Nanobody recognition of a Brevundimonas DUF2314 protein

The target is a DUF2314 domain-containing protein from Brevundimonas.

Target sequence: MDAQERHLEFPGSFEIPDERIRTALVVGDFAKLLFSIGTTGEEGDQETVERMWVVVSERVEGRYLGLLDNEPESIAENDRLWRGVELPFGPEHVIDAQRGDAESVALSKGEPLRRWPR

Starting nanobody, numbered sequentially along the chain: QVQLQESGGGLVQAGDSLRLSCAASGRTSDIALMGWFRQAPGKEREFVAGIRWSGGSTHYADFVKGRFTISRDNVKNTVYLQMNSLKPEDTAVYYCAAGWYNLFISDSLFYAYWGQGTQVTVSS

Folding the sequences together gives this model.
Amino acid sequence: MDAQERHLEFPGSFEIPDERIRTALVVGDFAKLLFSIGTTGEEGDQETVERMWVVVSERVEGRYLGLLDNEPESIAENDRLWRGVELPFGPEHVIDAQRGDAESVALSKGEPLRRWPR
Amino acid sequence: QVQLQESGGGLVQAGDSLRLSCAASGRTSDIALMGWFRQAPGKEREFVAGIRWSGGSTHYADFVKGRFTISRDNVKNTVYLQMNSLKPEDTAVYYCAAGWYNLFISDSLFYAYWGQGTQVTVSS
């Protein structure tokens, strides 16, 4: 979910990092993203919001790829959104950030559960 | 996992209408959003229109200015682009795309599956 779009939907529920921080993440840094997870069809949609961490694995022209570093609580294990899947995101999606270290850099180089096409 | 097949392209005159279709097959339960992109010769690929699969909300590029409409048929797993008042500058290959995350609808990075494209040519 887009952090700027989510911020507008839930005013006052976010404190997001400065744009300089959100645009300057490097491989091994962590970004917290806000995920809106739907679990049913069109009429019976249930939407659960989860805040989860992603370790940055690649920088792609002002955007990022990262590996999900959390297990979602609202859905069962799957190959689309689960610890270790690779997903794209941008600075606008980042709602928190933490600097990485050697361990997180090694984590970021691991084989993803599911690779994002590029 | 998901295959996309565009159809409905062709040669038309300025002012004409054309309807593109994109049929999704395979693991279609993964689809969270679908969109249309286009690429003219010598230009970069650009977003045209997108639709979120749950809820059906739509987004359009500014250059569309109400001329195009994206819609869907849930039973057929098909998305349509109704293009009205076509102009020569609409000439391009039109690509259908799908993503399994409900993320930023107008950025091609967020689309994992792509069709082969269908040519639309608008003569003056």

All complexes described here are computed models, and all binding outcomes are predictions rather than measurements.

Step 1. Trp100→Phe/Ala112→Met, in the binder's CDR3, is predicted to impair binding relative to the starting design, which serves as the first reference. Trp100 lies against target Arg80, Arg114, Trp116 and Pro117, and Ala112 shares the Trp116–Pro117 surface. A smaller ring may cover this patch less well while methionine crowds it, but the variant cannot be placed reliably on the target. Neither replacement is kept.

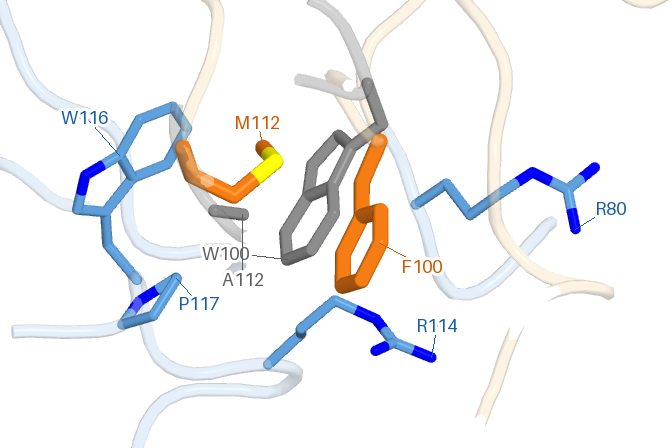
Trp100→Phe/Ala112→Met, with old side chains in gray, new ones in orange, and target Arg80, Arg114, Trp116 and Pro117 in blue. Dashes in these pictures mark polar contacts in a single prediction; the description keeps to bonds found in a majority of the models.

Step 2. Leu109→Asp/Ala112→Val ranks worse than the reference. Binder Leu109 rests on target Arg63 and Pro88, and its backbone hydrogen-bonds to Trp116. Aspartate could in principle pair with the arginine, but it gives up the nonpolar surface that suits a proline ring. Valine meanwhile adds a branch beside target Trp116. No dependable complex emerges to show which change matters.

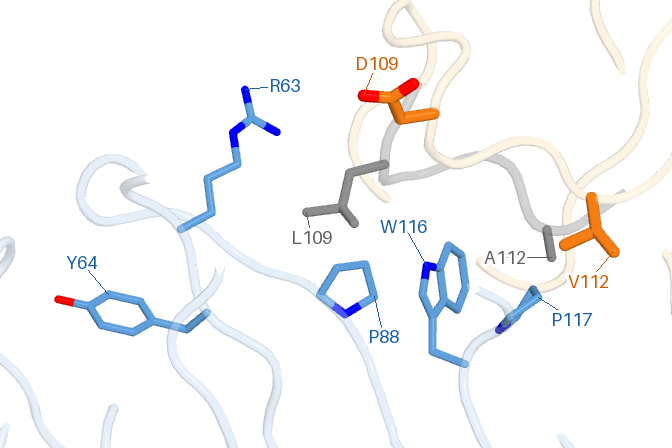
Leu109→Asp/Ala112→Val beside target Arg63, Pro88, Trp116 and Pro117.

Step 3. For Asp30→Ser/Tyr101→Lys, the predicted effect is negative. Asp30, in CDR1, forms salt bridges with target Arg80 and Arg114, while binder Tyr101 nestles among target Arg80, Leu81, Leu87, Pro88 and Trp116. The new contacts are uncertain, but removing an acid and adding a base near these arginines is plausibly unfavorable, as is losing the aromatic ring.

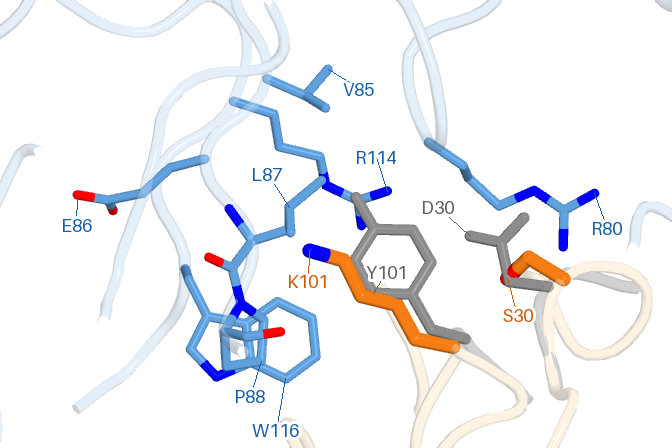
Asp30→Ser/Tyr101→Lys laid onto the reference pose, with target Arg80, Leu87, Pro88, Arg114 and Trp116.

Step 4. Leu109→Arg/Tyr111→Gln is predicted to be deleterious. Binder Tyr111 only grazes target Trp116, so the loss of Leu109 packing is the more obvious suspect, particularly as arginine would bring a like charge toward target Arg63. Without a trustworthy model of the variant, this remains an inference.

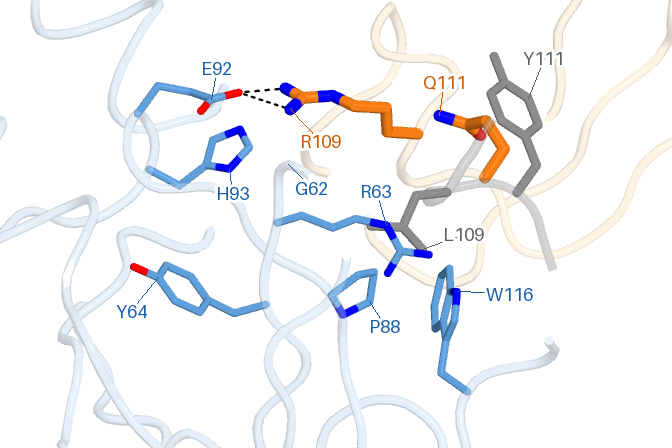
Leu109→Arg/Tyr111→Gln with target Arg63, Pro88, Glu92, His93 and Trp116.

Step 5. Phe104→Asn/Ala112→Pro is predicted to improve binding greatly and becomes the reference. Binder Phe104 merely brushes target Glu92 and His93, and asparagine is similarly peripheral, near Asp2 and His93. Proline retains alanine's contact with target Trp116 and Pro117. The binder shifts: its Gly55 backbone bonds to target Asp45, and its Tyr101 reaches target Phe35 while moving a hydrogen bond from the backbone of Arg80 to that of Pro88. A small amide may suit this polar edge better than a phenyl ring, although the two replacements cannot be credited separately.

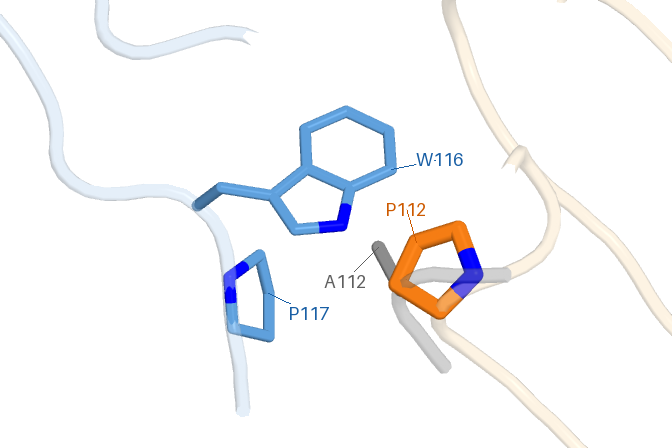
Ala112→Pro beside target Trp116 and Pro117.

Step 6. Gly99→Lys/Asn104→Phe ranks far worse than the new reference. Binder Gly99 has no persistent target contact, but a long side chain there could disturb the base of CDR3. Phenylalanine also returns a hydrophobic ring to the polar neighborhood of target Asp2 and His93. Either could contribute, and the binding geometry is unresolved.

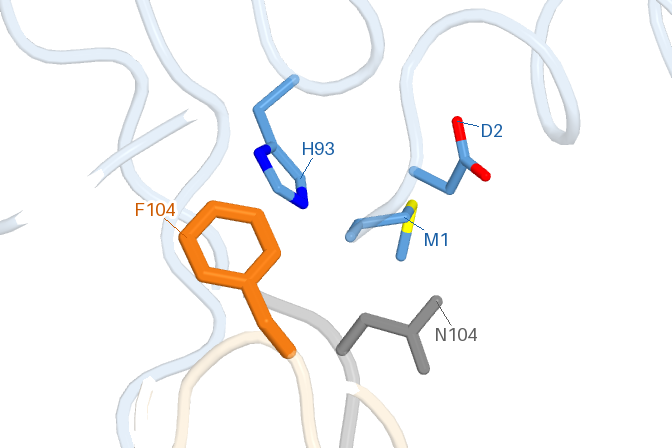
Asn104→Phe near target Met1, Asp2 and His93.

Step 7. Tyr101→Leu/Tyr113→Arg is predicted to be neutral, and the reference stands. Leucine keeps contact with target Trp116 but loses Phe35, Leu87 and Pro88, including the hydrogen bond. Binder position 113 stays marginal, skimming target Pro117 instead of Arg114. As the complex rearranges, binder Arg52 gains a salt bridge to target Glu47 and the Asp30 backbone bonds to target Arg80, which may offset the losses.

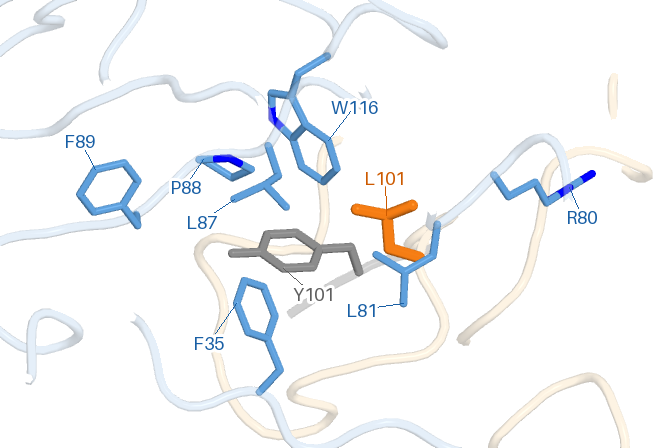
Tyr101→Leu among target Phe35, Leu87, Pro88 and Trp116.

Step 8. The predicted effect of Phe110→Val/Tyr113→His is strongly negative. Binder Phe110 lies against target Pro88 and His93, whereas Tyr113 has only a glancing contact with target Arg114. The variant has no well-defined placement, but valine is probably too short to cover the surface that the phenyl ring spans.

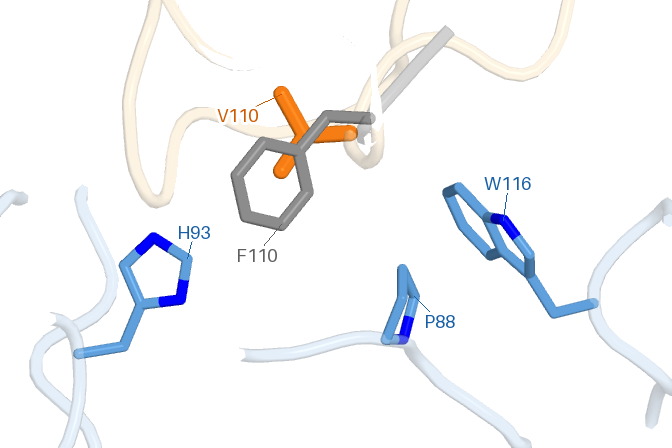
Phe110→Val with target Pro88, His93 and Trp116.

Step 9. Asp30→Glu/Trp100→Tyr is predicted to be highly damaging. Glutamate preserves the salt bridge to target Arg114, and tyrosine still meets Arg114, Trp116 and Pro117, though no longer Arg80. The binder moves, gaining polar contacts through CDR2 while its Tyr101 leaves target Phe35 and Leu87 and its Arg27 parts from target Asp79. Chemically conservative replacements can apparently unsettle packing beyond their own sites.

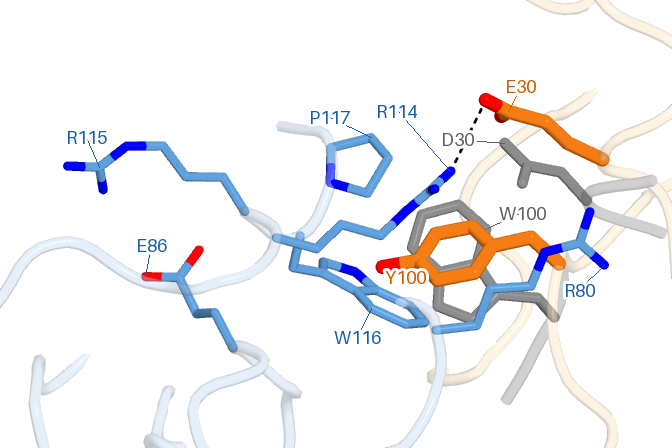
Asp30→Glu/Trp100→Tyr with target Arg80, Arg114, Trp116 and Pro117.

Step 10. Trp100→Arg/Tyr101→Phe ranks far worse. Arginine introduces positive charge where tryptophan lies against target Arg80 and Arg114, and phenylalanine lacks the hydroxyl that bonds to the target Pro88 backbone. Repulsion together with a lost hydrogen bond is a reasonable reading, though the modelled complex is too uncertain to confirm it.

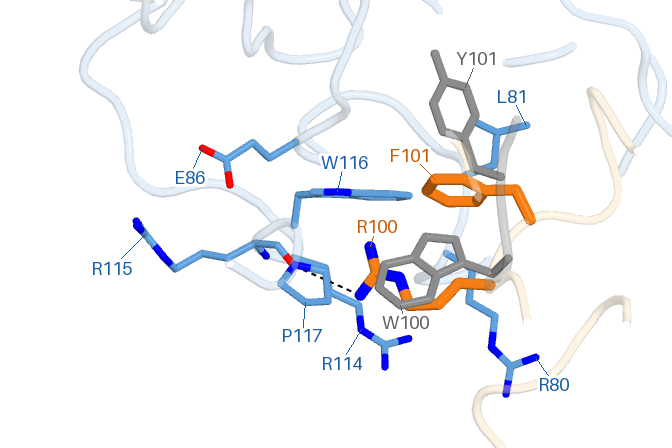
Trp100→Arg/Tyr101→Phe with target Arg80, Leu81, Arg114 and Trp116.

Step 11. Arg27→Tyr/Asn104→Arg is predicted to impair binding severely. Binder Arg27 pairs with target Asp79 but also sits near the like charges of Arg80 and Arg114, so tyrosine removes attraction and repulsion together. At binder position 104, arginine may be too bulky beside target His93. The variant yields no reliable contacts with which to test either idea.

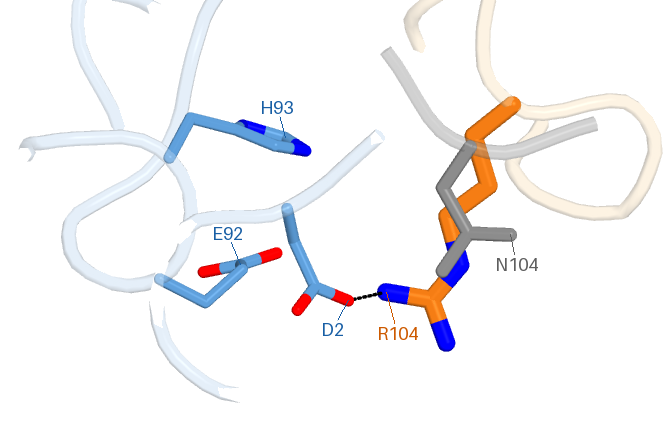
Asn104→Arg near target Asp2, Glu92 and His93.

Step 12. Tyr101→Phe/Pro112→Ala ranks worse. Alanine occupies the same target Trp116–Pro117 surface as proline. Phenylalanine retains target Leu87 and Trp116 and adds Leu81, but gives up Phe35 and the Pro88 hydrogen bond. In the shifted complex, binder Leu103 also loses target Leu33 and His93. The contacts point more toward the missing hydroxyl than toward alanine, without isolating it.

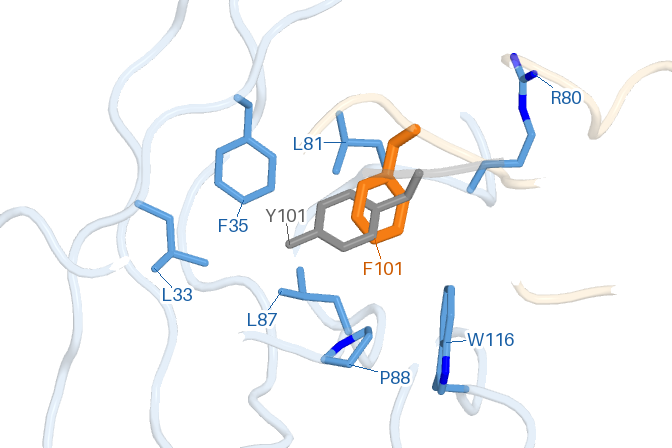
Tyr101→Phe among target Phe35, Leu81, Leu87, Pro88 and Trp116.

Step 13. For Tyr101→Arg/Asp107→Trp, the predicted effect is large and negative. Binder Asp107 forms a salt bridge with target Arg63, despite the nearby acid Glu92, and tryptophan cannot replace that pairing. Arginine would carry charge into the largely nonpolar site formed by target Phe35, Leu87, Pro88 and Trp116. Both costs are plausible, but where this variant sits is unclear.

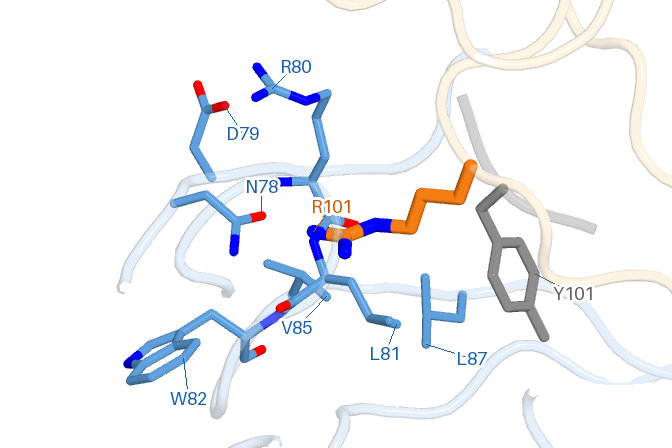
Tyr101→Arg laid onto the reference pose, with target Asp79, Arg80, Leu81 and Leu87.

Step 14. Trp100→Pro/Pro112→Glu is predicted to be strongly deleterious. Glutamate gains a salt bridge to target Arg114 and still lies on Trp116 and Pro117. Proline at binder position 100, however, loses target Arg80 and Pro117 and may constrain the loop unfavorably. The binder also shifts, separating its Arg27 from target Asp79. The added charge pairing appears insufficient to compensate.

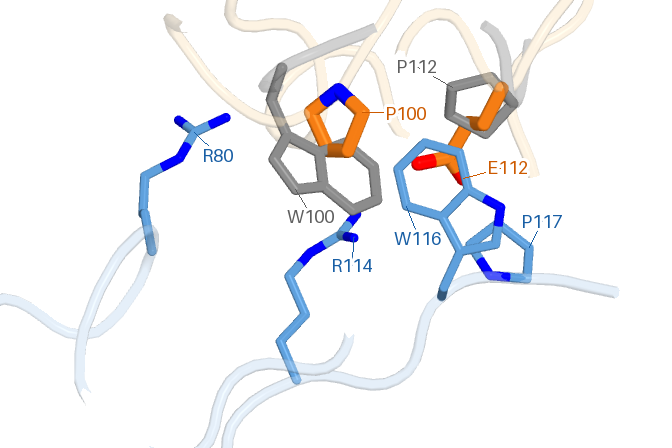
Trp100→Pro/Pro112→Glu with target Arg80, Arg114, Trp116 and Pro117.

Step 15. Tyr101→Phe/Asn104→Lys ranks far worse. Phenylalanine remains well surrounded but loses target Phe35 and the hydrogen bond to Pro88, while lysine only skirts target Glu92. With the binder displaced, its Asp30 loses the salt bridge to target Arg114, and CDR2 loses hydrogen bonds to target Thr40 and Asp45. The drop exceeds that of step 12, which shares Phe101, suggesting that lysine adds a cost of its own.

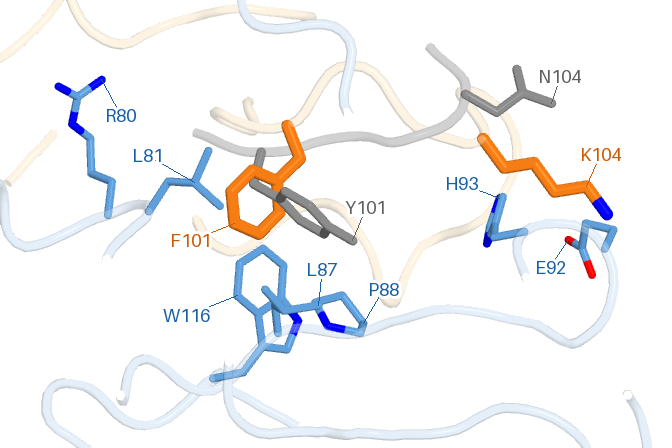
Tyr101→Phe/Asn104→Lys with target Leu87, Pro88, Glu92, His93 and Trp116.

Step 16. Leu33→Tyr/Trp100→Ile is predicted to be beneficial, and both replacements enter the reference. Isoleucine relinquishes target Arg80 but keeps Arg114, Trp116 and Pro117, adding a hydrogen bond from its backbone to Arg114. The binder resettles, bringing its Arg52 against target Gly38 and its Ser57 to target Asp45, while its Arg27 salt bridge disappears. Binder position 33 has no lasting target contact before or after, so any contribution is presumably indirect. A compact, branched residue at 100 may permit the new fit.

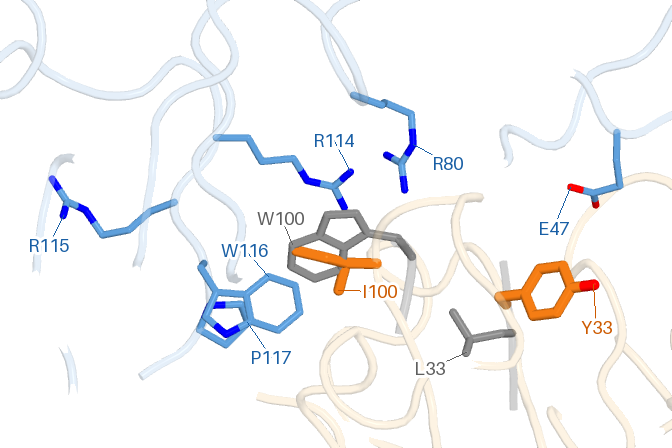
Leu33→Tyr/Trp100→Ile with target Glu47, Arg80, Arg114, Trp116 and Pro117.

Step 17. Ser106→Lys/Pro112→Ala ranks better and is carried forward as the reference. Neither serine nor lysine at 106 engages the target consistently, and alanine meets target Trp116 and Pro117 as proline does. Nearby, binder Leu109 gains target His93, and binder Phe110 exchanges target Pro88 for Phe35. These contacts do not clearly explain the gain, but proline at 112 is evidently dispensable in this setting.

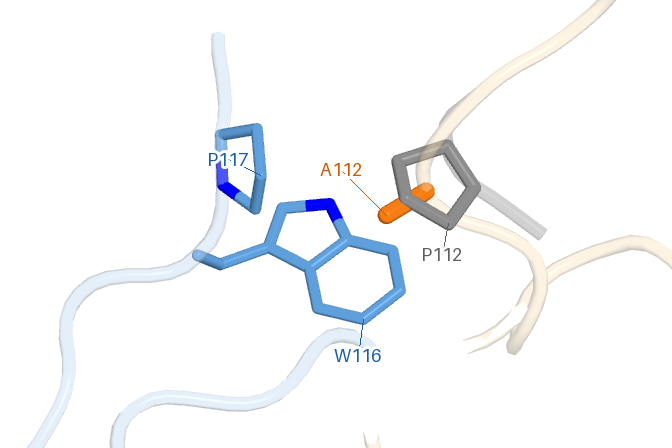
Pro112→Ala beside target Trp116 and Pro117.

Step 18. Ile100→Leu/Tyr113→Arg is predicted to impair binding and is not retained. Leucine keeps the backbone hydrogen bond to target Arg114 and the contact with Pro117, but no longer packs against Arg114 or Trp116. Arginine rests on target Pro117 as tyrosine does, while binder Asp30 loses its salt bridge. Side-chain branching at 100 may therefore matter, although the added positive charge could also contribute.

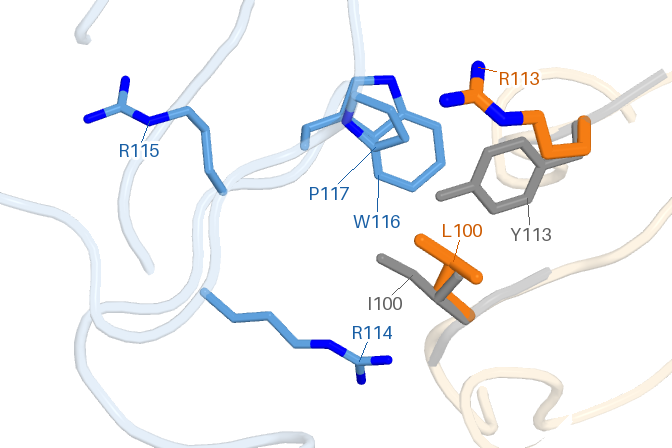
Ile100→Leu/Tyr113→Arg with target Arg114, Arg115, Trp116 and Pro117.

The best design overall is the reference from step 17. It carries Leu33→Tyr/Trp100→Ile/Phe104→Asn/Ser106→Lys, with position 112 back at its original alanine. It ranks far better than the start, and its interface is predicted with confidence.

Final sequence: QVQLQESGGGLVQAGDSLRLSCAASGRTSDIAYMGWFRQAPGKEREFVAGIRWSGGSTHYADFVKGRFTISRDNVKNTVYLQMNSLKPEDTAVYYCAAGIYNLNIKDSLFYAYWGQGTQVTVSS

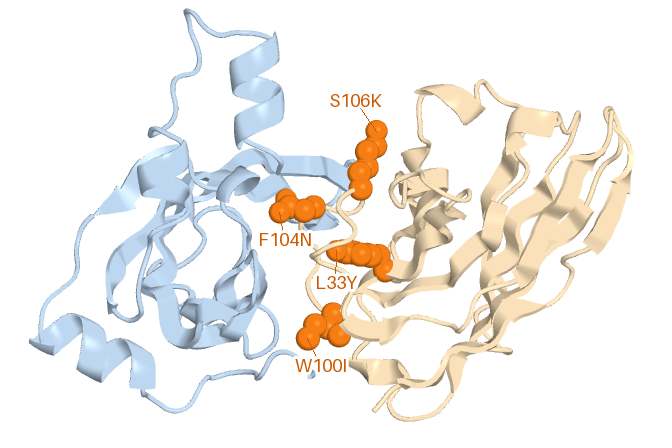
The final complex, with the target in pale blue, the binder in pale orange and side chains that differ from the start as orange spheres.

Against this target, the predictions favor a largely hydrophobic CDR3 face with polar contacts around it. Binder Ile100 and a small residue at 112, alanine or proline, cover target Trp116 and Pro117. Binder Tyr101 sits among target Leu81, Val85, Leu87 and Trp116 and hydrogen-bonds to the backbone of Glu86 and Arg114. Binder Leu103, Leu109 and Phe110 extend the packing across target Phe35, Pro88 and His93. At 104, a small polar side chain is favored, with asparagine bonding to the target backbone at Met1 and Ser36. Outside CDR3, binder Asp30 complements target Arg114, while binder Arg52 and Ser57 engage target Glu47 and Asp45. Binder Tyr33 and Lys106 accompany predicted gains without steady contacts of their own.

The predictions disfavor positive charge at 100 or 101, either charge at 109, long or bulky residues at 104, and a shortened side chain at 110. Every variant with Phe101 also ranks lower, although leucine there is tolerated in one rearranged complex. Because all replacements come in pairs, these preferences are inferences, best supported where different pairings point the same way.